# Side-chain swaps in a minibinder against HigA

The starting design was a 67-residue helical minibinder that rested its first two helices against strands and loops of the killer suppression protein HigA from *Gordonia namibiensis*. All structures and changes in binding described here were predicted, not measured.

Target sequence: MIVRYGSGKDRKLASDMKLARRDLGDQQAKGLAKRIKQLESADTLGDVFPPAPGKWHWLTGDRAGQAAGTIKDGLRLIIEPNNGEENPPRDATVVTVVEVSEHYEKRR

Starting binder sequence: DSPADIRQYRRSALKVVRKAIAKDPSLSNAQIVEKVDRAMALNRDFVRGGASPDEAEALTEEAFGVQ

Folding the sequences together gives this model.
């Protein structure tokens, strides 16, 4: 799929491994790169869902219409499909990275 | 078209449009989606016209100026 970014920060994290390692640490940076490569290698959004790796799943509530995939240690990649109204979300060929975030970390 | 044909057109279209993005990084998400749809239709039309899958992809690349 074609991977787009909602922010320049997330684009740089996904494309600049030195920056990603500095900001996320080595393991999370590698995990992020692996999730992005998975998205880029897939033909449609539906191809990344189980049984493919990454535990990709649809979100609900305020994030309905978005999907999340696991990176490492509670870090997740949140995306949304950019297919027009004519195509189902699982047939999306373009996705936008909405956020790279810790999903439920309460250690702060 | 069979499900396999549609997958081939889509796969080829994505390769072509990635090259178009590399040549014009200012493309919007809406423009990219439109280009994927056009590249799929063009690749399909070449295959229906008798081109092999590889020939159809090359012709689609040429039409997009991304050889």

On the binder's first helix, Arg10, Arg11 and Leu14 gathered around target Asp43, while Leu14, Val17 and Ile21 covered target Ile2. The second helix lay across target Arg4, Asn82, Thr93, Val94 and Thr96. Each mutant was made from the best design so far, called the baseline, and compared with it.

## 1. Positions 10, 29 and 33

Given Arg10→Leu/Asn29→Gly/Val33→Thr, the mutant was expected to fall short of the baseline in binding. It could not be placed reliably on the target. Arg10 had packed against target Asp43, Thr44 and Thr93, Asn29 had hydrogen-bonded to target Arg4 and Thr96, and Val33 had met target Asn82 and Val94. Losing the charge, the hydrogen-bonding amide or some nonpolar surface could each have mattered.

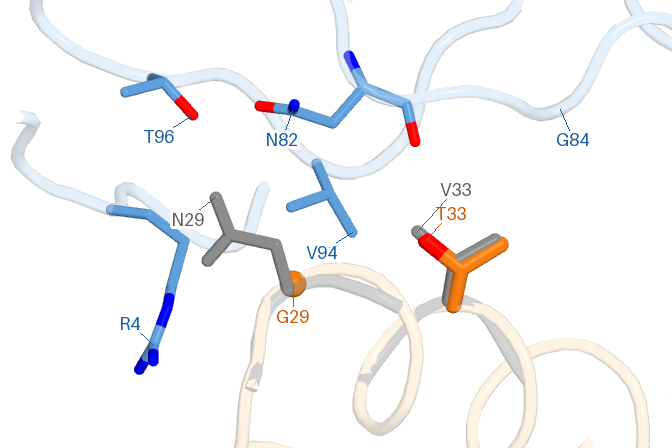
Asn29→Gly and Val33→Thr overlaid on the baseline pose near target Arg4, Asn82, Val94 and Thr96, with old side chains gray, new ones orange and target residues blue. Only one of the repeated predictions is pictured each time, with dashes for its possible hydrogen bonds; the text counts only contacts that most of the models share.

## 2. Positions 18 and 36

For Arg18→Glu/Val36→Ala, predicted binding was weaker than the baseline's, and the pose was uncertain. Arg18 had donated hydrogen bonds to the backbone of target Met1 and Glu40, which a carboxylate cannot do. Alanine also offered less surface where Val36 had met target Thr93.

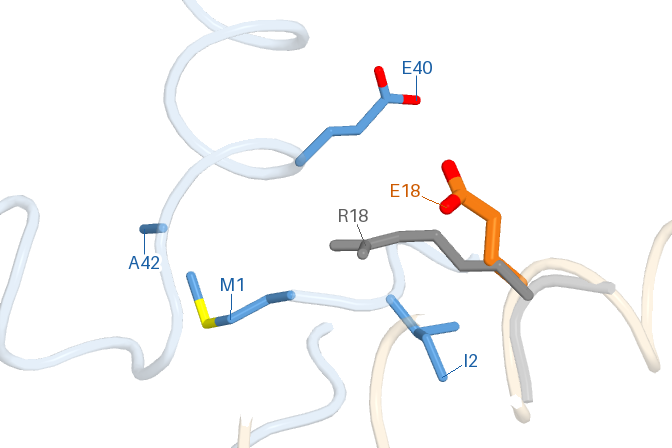
Arg18→Glu overlaid on the baseline pose beside target Met1 and Glu40.

## 3. Positions 17 and 32

Val17→Ile/Ile32→Leu behaved in the model as a compromised binder, without a dependable pose. Both original residues had packed on target Ile2, with Ile32 also reaching target Arg4 and Val94. Since the swaps preserved hydrophobicity, shape may have been the difficulty.

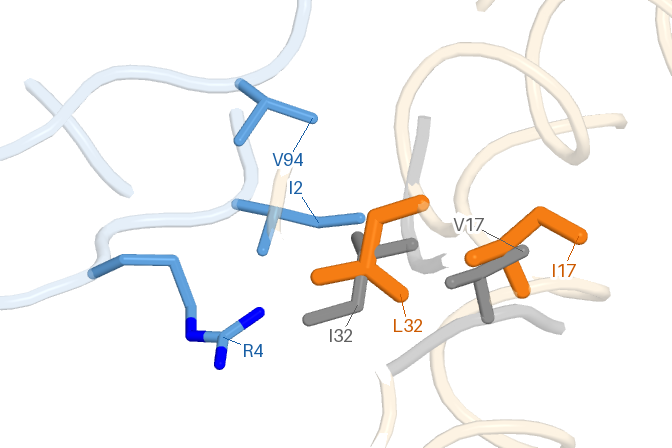
Val17→Ile and Ile32→Leu near target Ile2, Arg4 and Val94.

## 4. Positions 18 and 36

With Arg18→Lys/Val36→Ile, binding was expected to drop below the baseline's, and placement remained doubtful. Lysine kept the charge but lacked the broad guanidinium group that had engaged the backbone of target Met1 and Glu40. Alternatively, isoleucine may have crowded target Thr93.

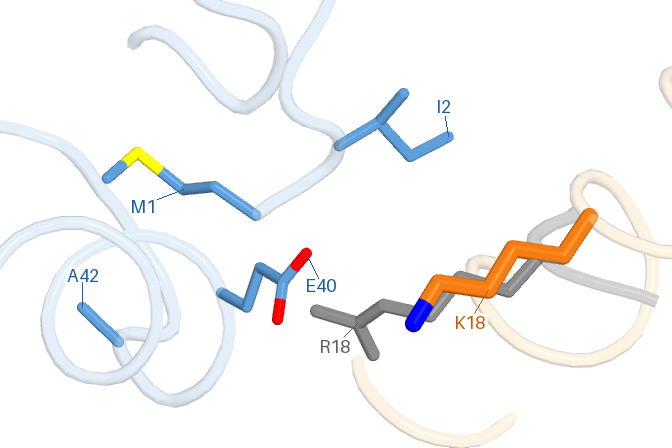
Arg18→Lys beside target Met1 and Glu40.

## 5. Positions 11, 18 and 28

For Arg11→Asn/Arg18→His/Ser28→Glu, the prediction was weaker binding, with no trustworthy pose. Asparagine could not reproduce Arg11's salt bridge to target Asp43, and histidine was probably too short for Arg18's backbone partners. Ser28, in a binder loop, had only grazed target Arg4.

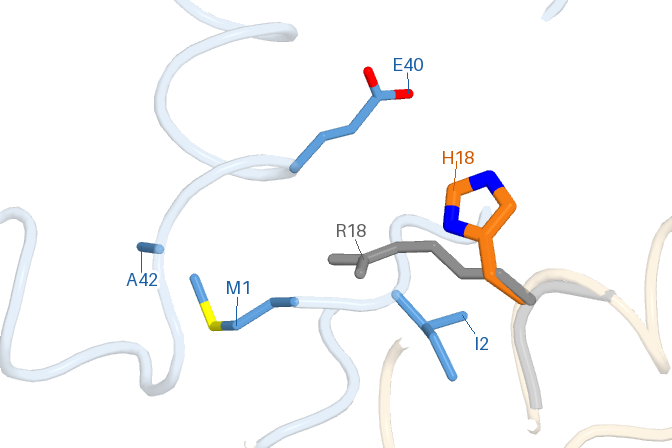
Arg18→His overlaid on the baseline pose near target Met1 and Glu40.

## 6. Positions 7, 11 and 21

Arg7→His/Arg11→Trp/Ile21→Leu was modelled as a poorer binder whose position was unresolved. Arg7 had brushed target Asp43 and Arg11 had paired with it, so positive charge was withdrawn beside an acid. The third swap reshaped a contact with target Ile2, leaving the cause ambiguous.

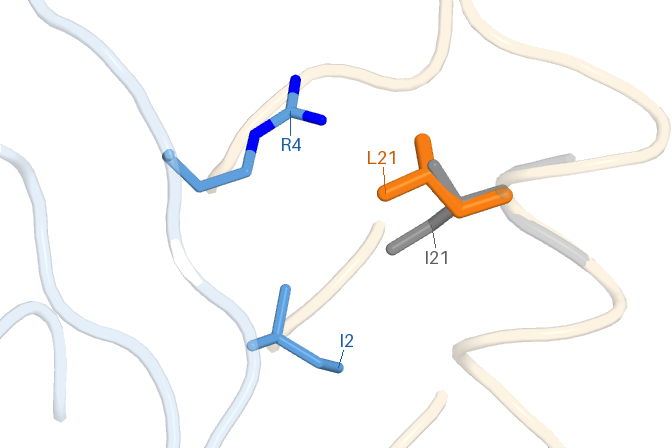
Ile21→Leu overlaid on the baseline pose near target Ile2 and Arg4.

## 7. Positions 11 and 36

Given Arg11→Tyr/Val36→Ser, the mutant was expected to trail the baseline, and no convincing complex emerged. A neutral ring replaced the salt-bridge partner of target Asp43, while a small polar residue replaced the valine against target Thr93. Either might have loosened the fit.

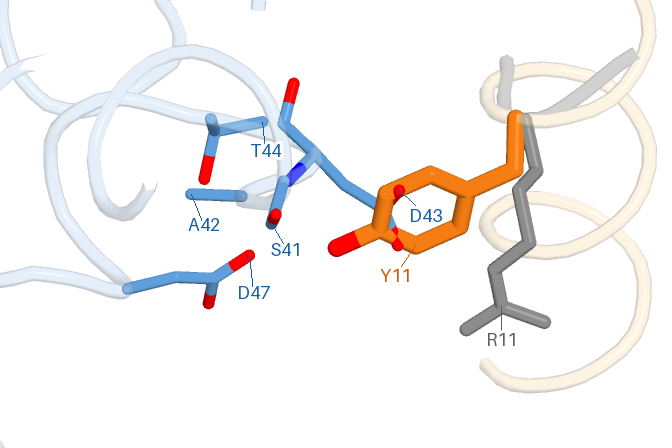
Arg11→Tyr overlaid on the baseline pose beside target Ser41, Asp43 and Thr44.

## 8. Position 29

For Asn29→Asp alone, computed binding was weaker than the baseline's, with an unreliable pose. Asn29 had hydrogen-bonded to target Arg4 and Thr96. An acid would seem well suited to that arginine, so the contacts did not explain the result.

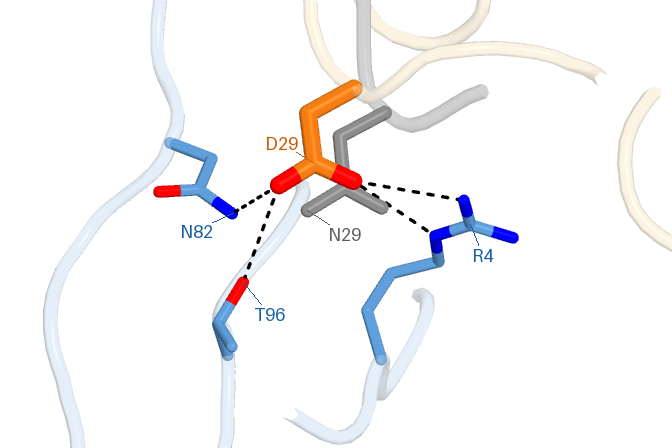
Asn29→Asp among target Arg4, Asn82 and Thr96.

## 9. Positions 11, 18 and 32

Arg11→Gln/Arg18→Tyr/Ile32→Ala behaved as a weakened binder in the prediction, lacking a settled pose. It gave up the salt bridge to target Asp43, the arginine at the backbone of target Met1 and Glu40, and much of the bulk against target Ile2, Arg4 and Val94. No single swap could be blamed.

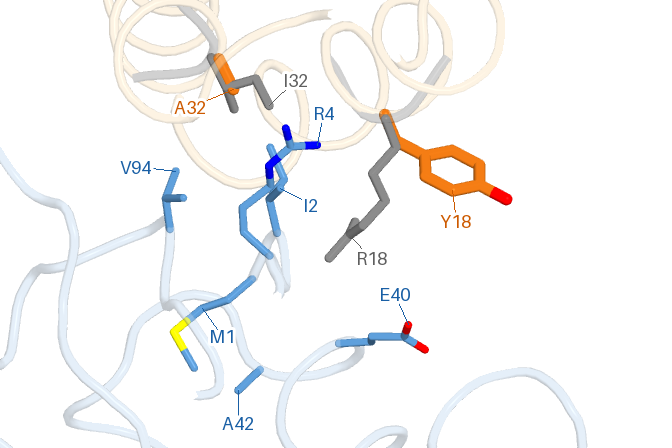
Arg18→Tyr and Ile32→Ala overlaid on the baseline pose near target Met1, Ile2, Glu40 and Val94.

## 10. Position 57

Given Glu57→Leu, the mutant was expected to roughly equal the baseline in binding. Neither side chain at this third-helix position made lasting contact with the target, and the starting design was retained.

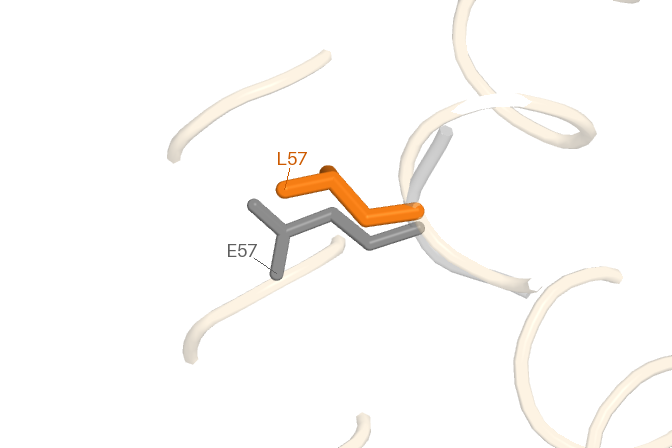
Glu57→Leu, with no target residue close enough to draw.

## 11. Positions 14, 29 and 32

For Leu14→Tyr/Asn29→Asp/Ile32→Val, predicted binding was stronger, and this mutant became the baseline. Leu14 had packed on target Ile2 and Asp43. Tyr14 spread over target Met1, Ile2 and Thr93 and hydrogen-bonded to the backbone of Asp43, a mixed role suited to a ring bearing a hydroxyl. Asp29 formed a salt bridge with target Arg4, kept the hydrogen bond to Thr96 and packed on Asn82. The smaller Val32 retained target Arg4 and Val94 but left Ile2.

Neighbouring binder residues adjusted as well. Val17 and Ile21 withdrew from target Ile2, Arg18 packed onto it, and Arg11 now hydrogen-bonded to the backbone of target Ser41. No swap could take sole credit, but because Asn29→Asp had fared worse alone, any benefit from it apparently depended on its companions.

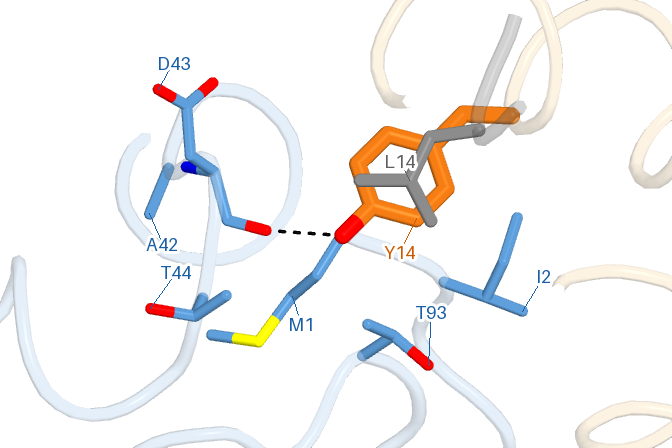
Leu14→Tyr among target Met1, Ile2, Asp43 and Thr93.

## 12. Position 11

Arg11→Ile was modelled as a severely compromised binder that could not be positioned with confidence. Isoleucine had no donor to replace Arg11's hydrogen bond to the backbone of target Ser41, and probably suited this polar edge poorly.

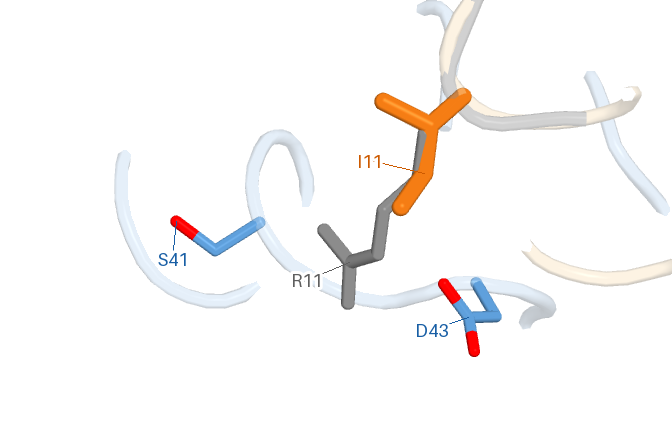
Arg11→Ile overlaid on the baseline pose near target Ser41 and Asp43.

## 13. Position 7

Given Arg7→Leu, the mutant was expected to fall far short of the baseline, and its pose was doubtful. Arg7 by then packed on target Asp43. Although it formed no salt bridge, its reach or nearby positive charge may have been important.

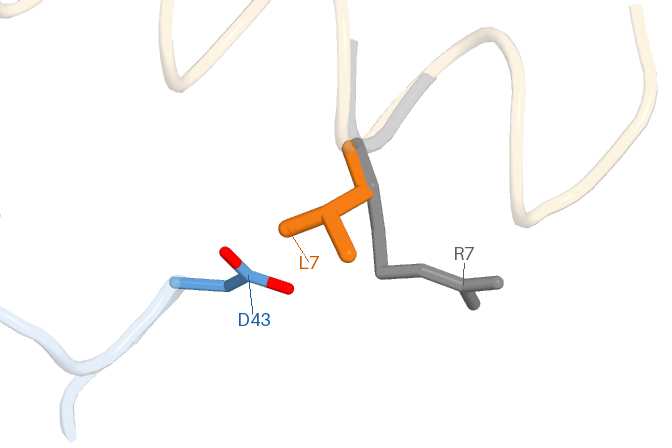
Arg7→Leu overlaid on the baseline pose beside target Asp43.

## 14. Positions 11 and 20

For Arg11→Gln/Ala20→Leu, binding was predicted to be stronger, and both swaps were carried forward. Gln11 exchanged the arginine's bond to the backbone of target Ser41 for a hydrogen bond to target Asp43, and binder Asp29 gained packing on target Arg4. Position 20 had no persistent target contact before or after, though an indirect contribution remained possible. Glutamine, earlier part of a weaker mutant, was evidently acceptable here, so position 11 did not seem to require a charge.

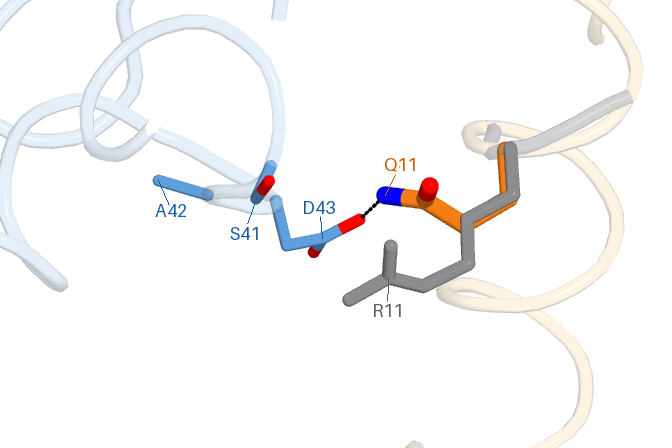
Arg11→Gln beside target Ser41, Ala42 and Asp43.

## 15. Position 62

Glu62→Arg behaved in the model as a greatly improved binder and became the baseline. Neither residue at this third-helix site steadily touched the target, so the contacts offered no explanation. Charge reversal might have affected the binder's own fold or its long-range electrostatics.

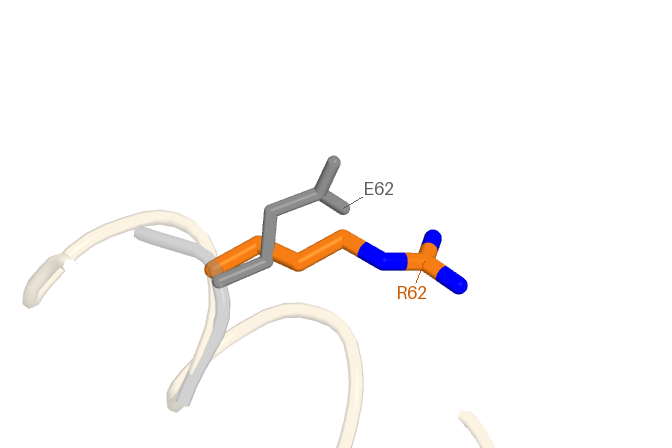
Glu62→Arg, with no target residue near enough to show.

## 16. Position 11

With Gln11→Ile, binding was expected to fall well below the baseline's, and no reliable pose was found. The swap removed the amide that hydrogen-bonded to target Asp43. Isoleucine had now fared badly in place of both arginine and glutamine, suggesting a preference for a flexible polar side chain.

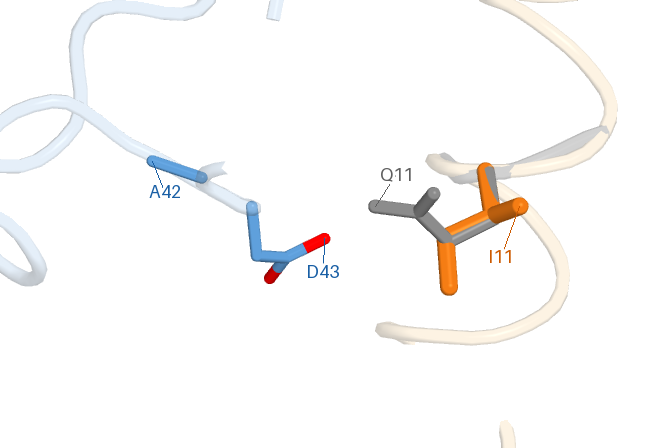
Gln11→Ile overlaid on the baseline pose near target Ala42 and Asp43.

## 17. Positions 10, 18 and 33

For Arg10→Phe/Arg18→Pro/Val33→Phe, computed binding was much weaker, with the placement uncertain. Arg10 by then formed a salt bridge with target Asp43, which phenylalanine could not supply. Proline removed Arg18's means of bonding to the target backbone and may have distorted the first helix, while Phe33 may have crowded target Asn82 and Val94.

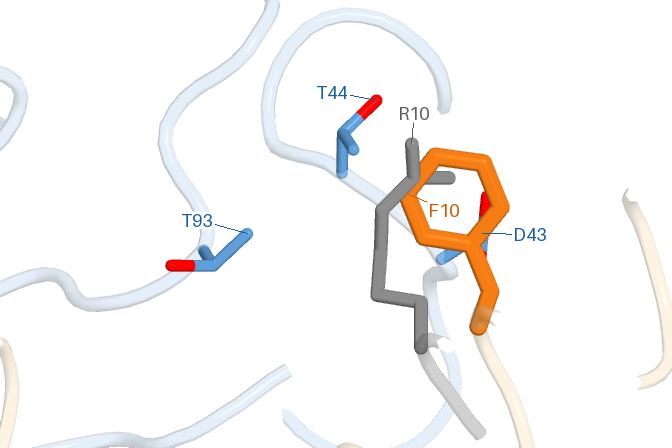
Arg10→Phe overlaid on the baseline pose near target Asp43, Thr44 and Thr93.

## 18. Position 10

Arg10→Val was predicted to be a much poorer binder, without a credible pose. This swap isolated position 10: valine had neither the charge to pair with target Asp43 nor, probably, the length to cover Thr44 and Thr93. The mutants carrying leucine or phenylalanine here were consistent with that reading.

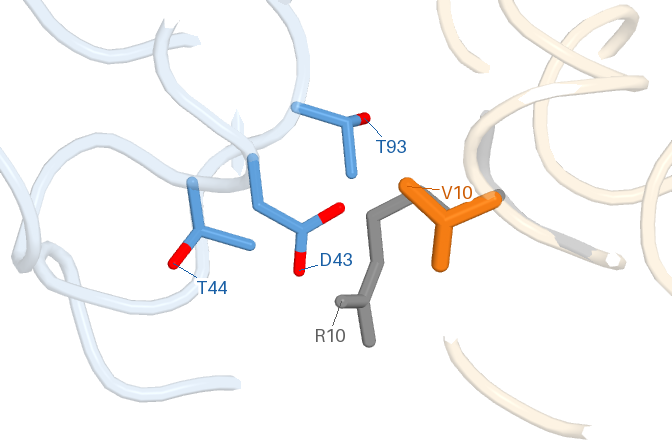
Arg10→Val overlaid on the baseline pose beside target Asp43, Thr44 and Thr93.

## 19. Positions 35 and 48

Given Lys35→Tyr/Arg48→Lys, the mutant was expected to bind about as well as the baseline. Neither second-helix position made sustained target contact before or after, and the swaps were not kept.

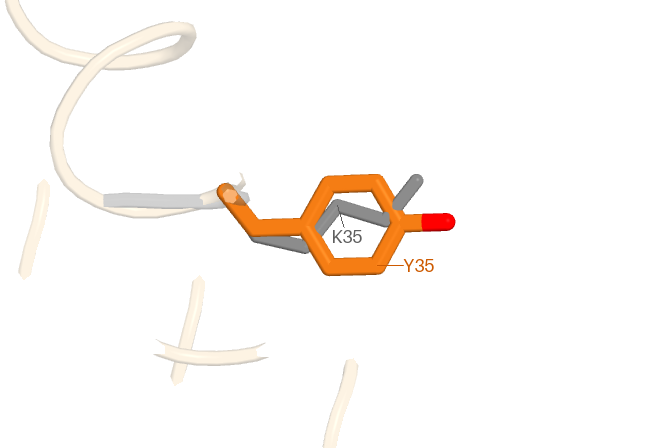
Lys35→Tyr, with no target residue close enough to draw.

## What the predictions favored

The best design was mutant 15, which carried Arg11→Gln/Leu14→Tyr/Ala20→Leu/Asn29→Asp/Ile32→Val/Glu62→Arg. It had a confidently modelled interface and was predicted to bind far better than the starting design.

Final binder sequence: DSPADIRQYRQSAYKVVRKLIAKDPSLSDAQVVEKVDRAMALNRDFVRGGASPDEAEALTERAFGVQ

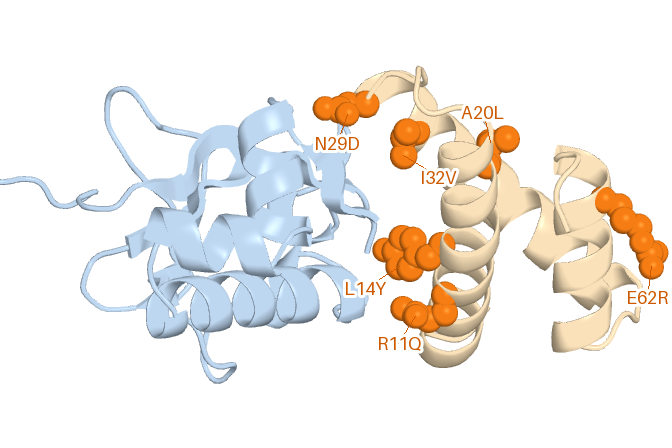
The final complex, with the target pale blue, the binder pale orange and side chains that differ from the start as orange spheres.

Around target Asp43, the predictions favored long polar side chains on the binder: arginine at 7 and 10, and glutamine or arginine at 11. Tyr14 linked that loop to target Met1 and Ile2, while Arg18 held the backbone of target Met1 and Glu40. Every mutant lacking Arg18 was predicted to bind worse, although each carried other swaps.

Along the target's strands, the favored binder used the Leu27 backbone and Asp29 to engage target Arg4, with the acid favored only alongside Tyr14 and Val32. Compact valines at 32, 33 and 36 covered target Val94, Asn82 and Thr93. Away from the interface, Arg62 was strongly favored for reasons that remained unclear. The clearest thing to avoid was an aliphatic side chain at binder position 7, 10 or 11, where each such single swap sharply weakened predicted binding.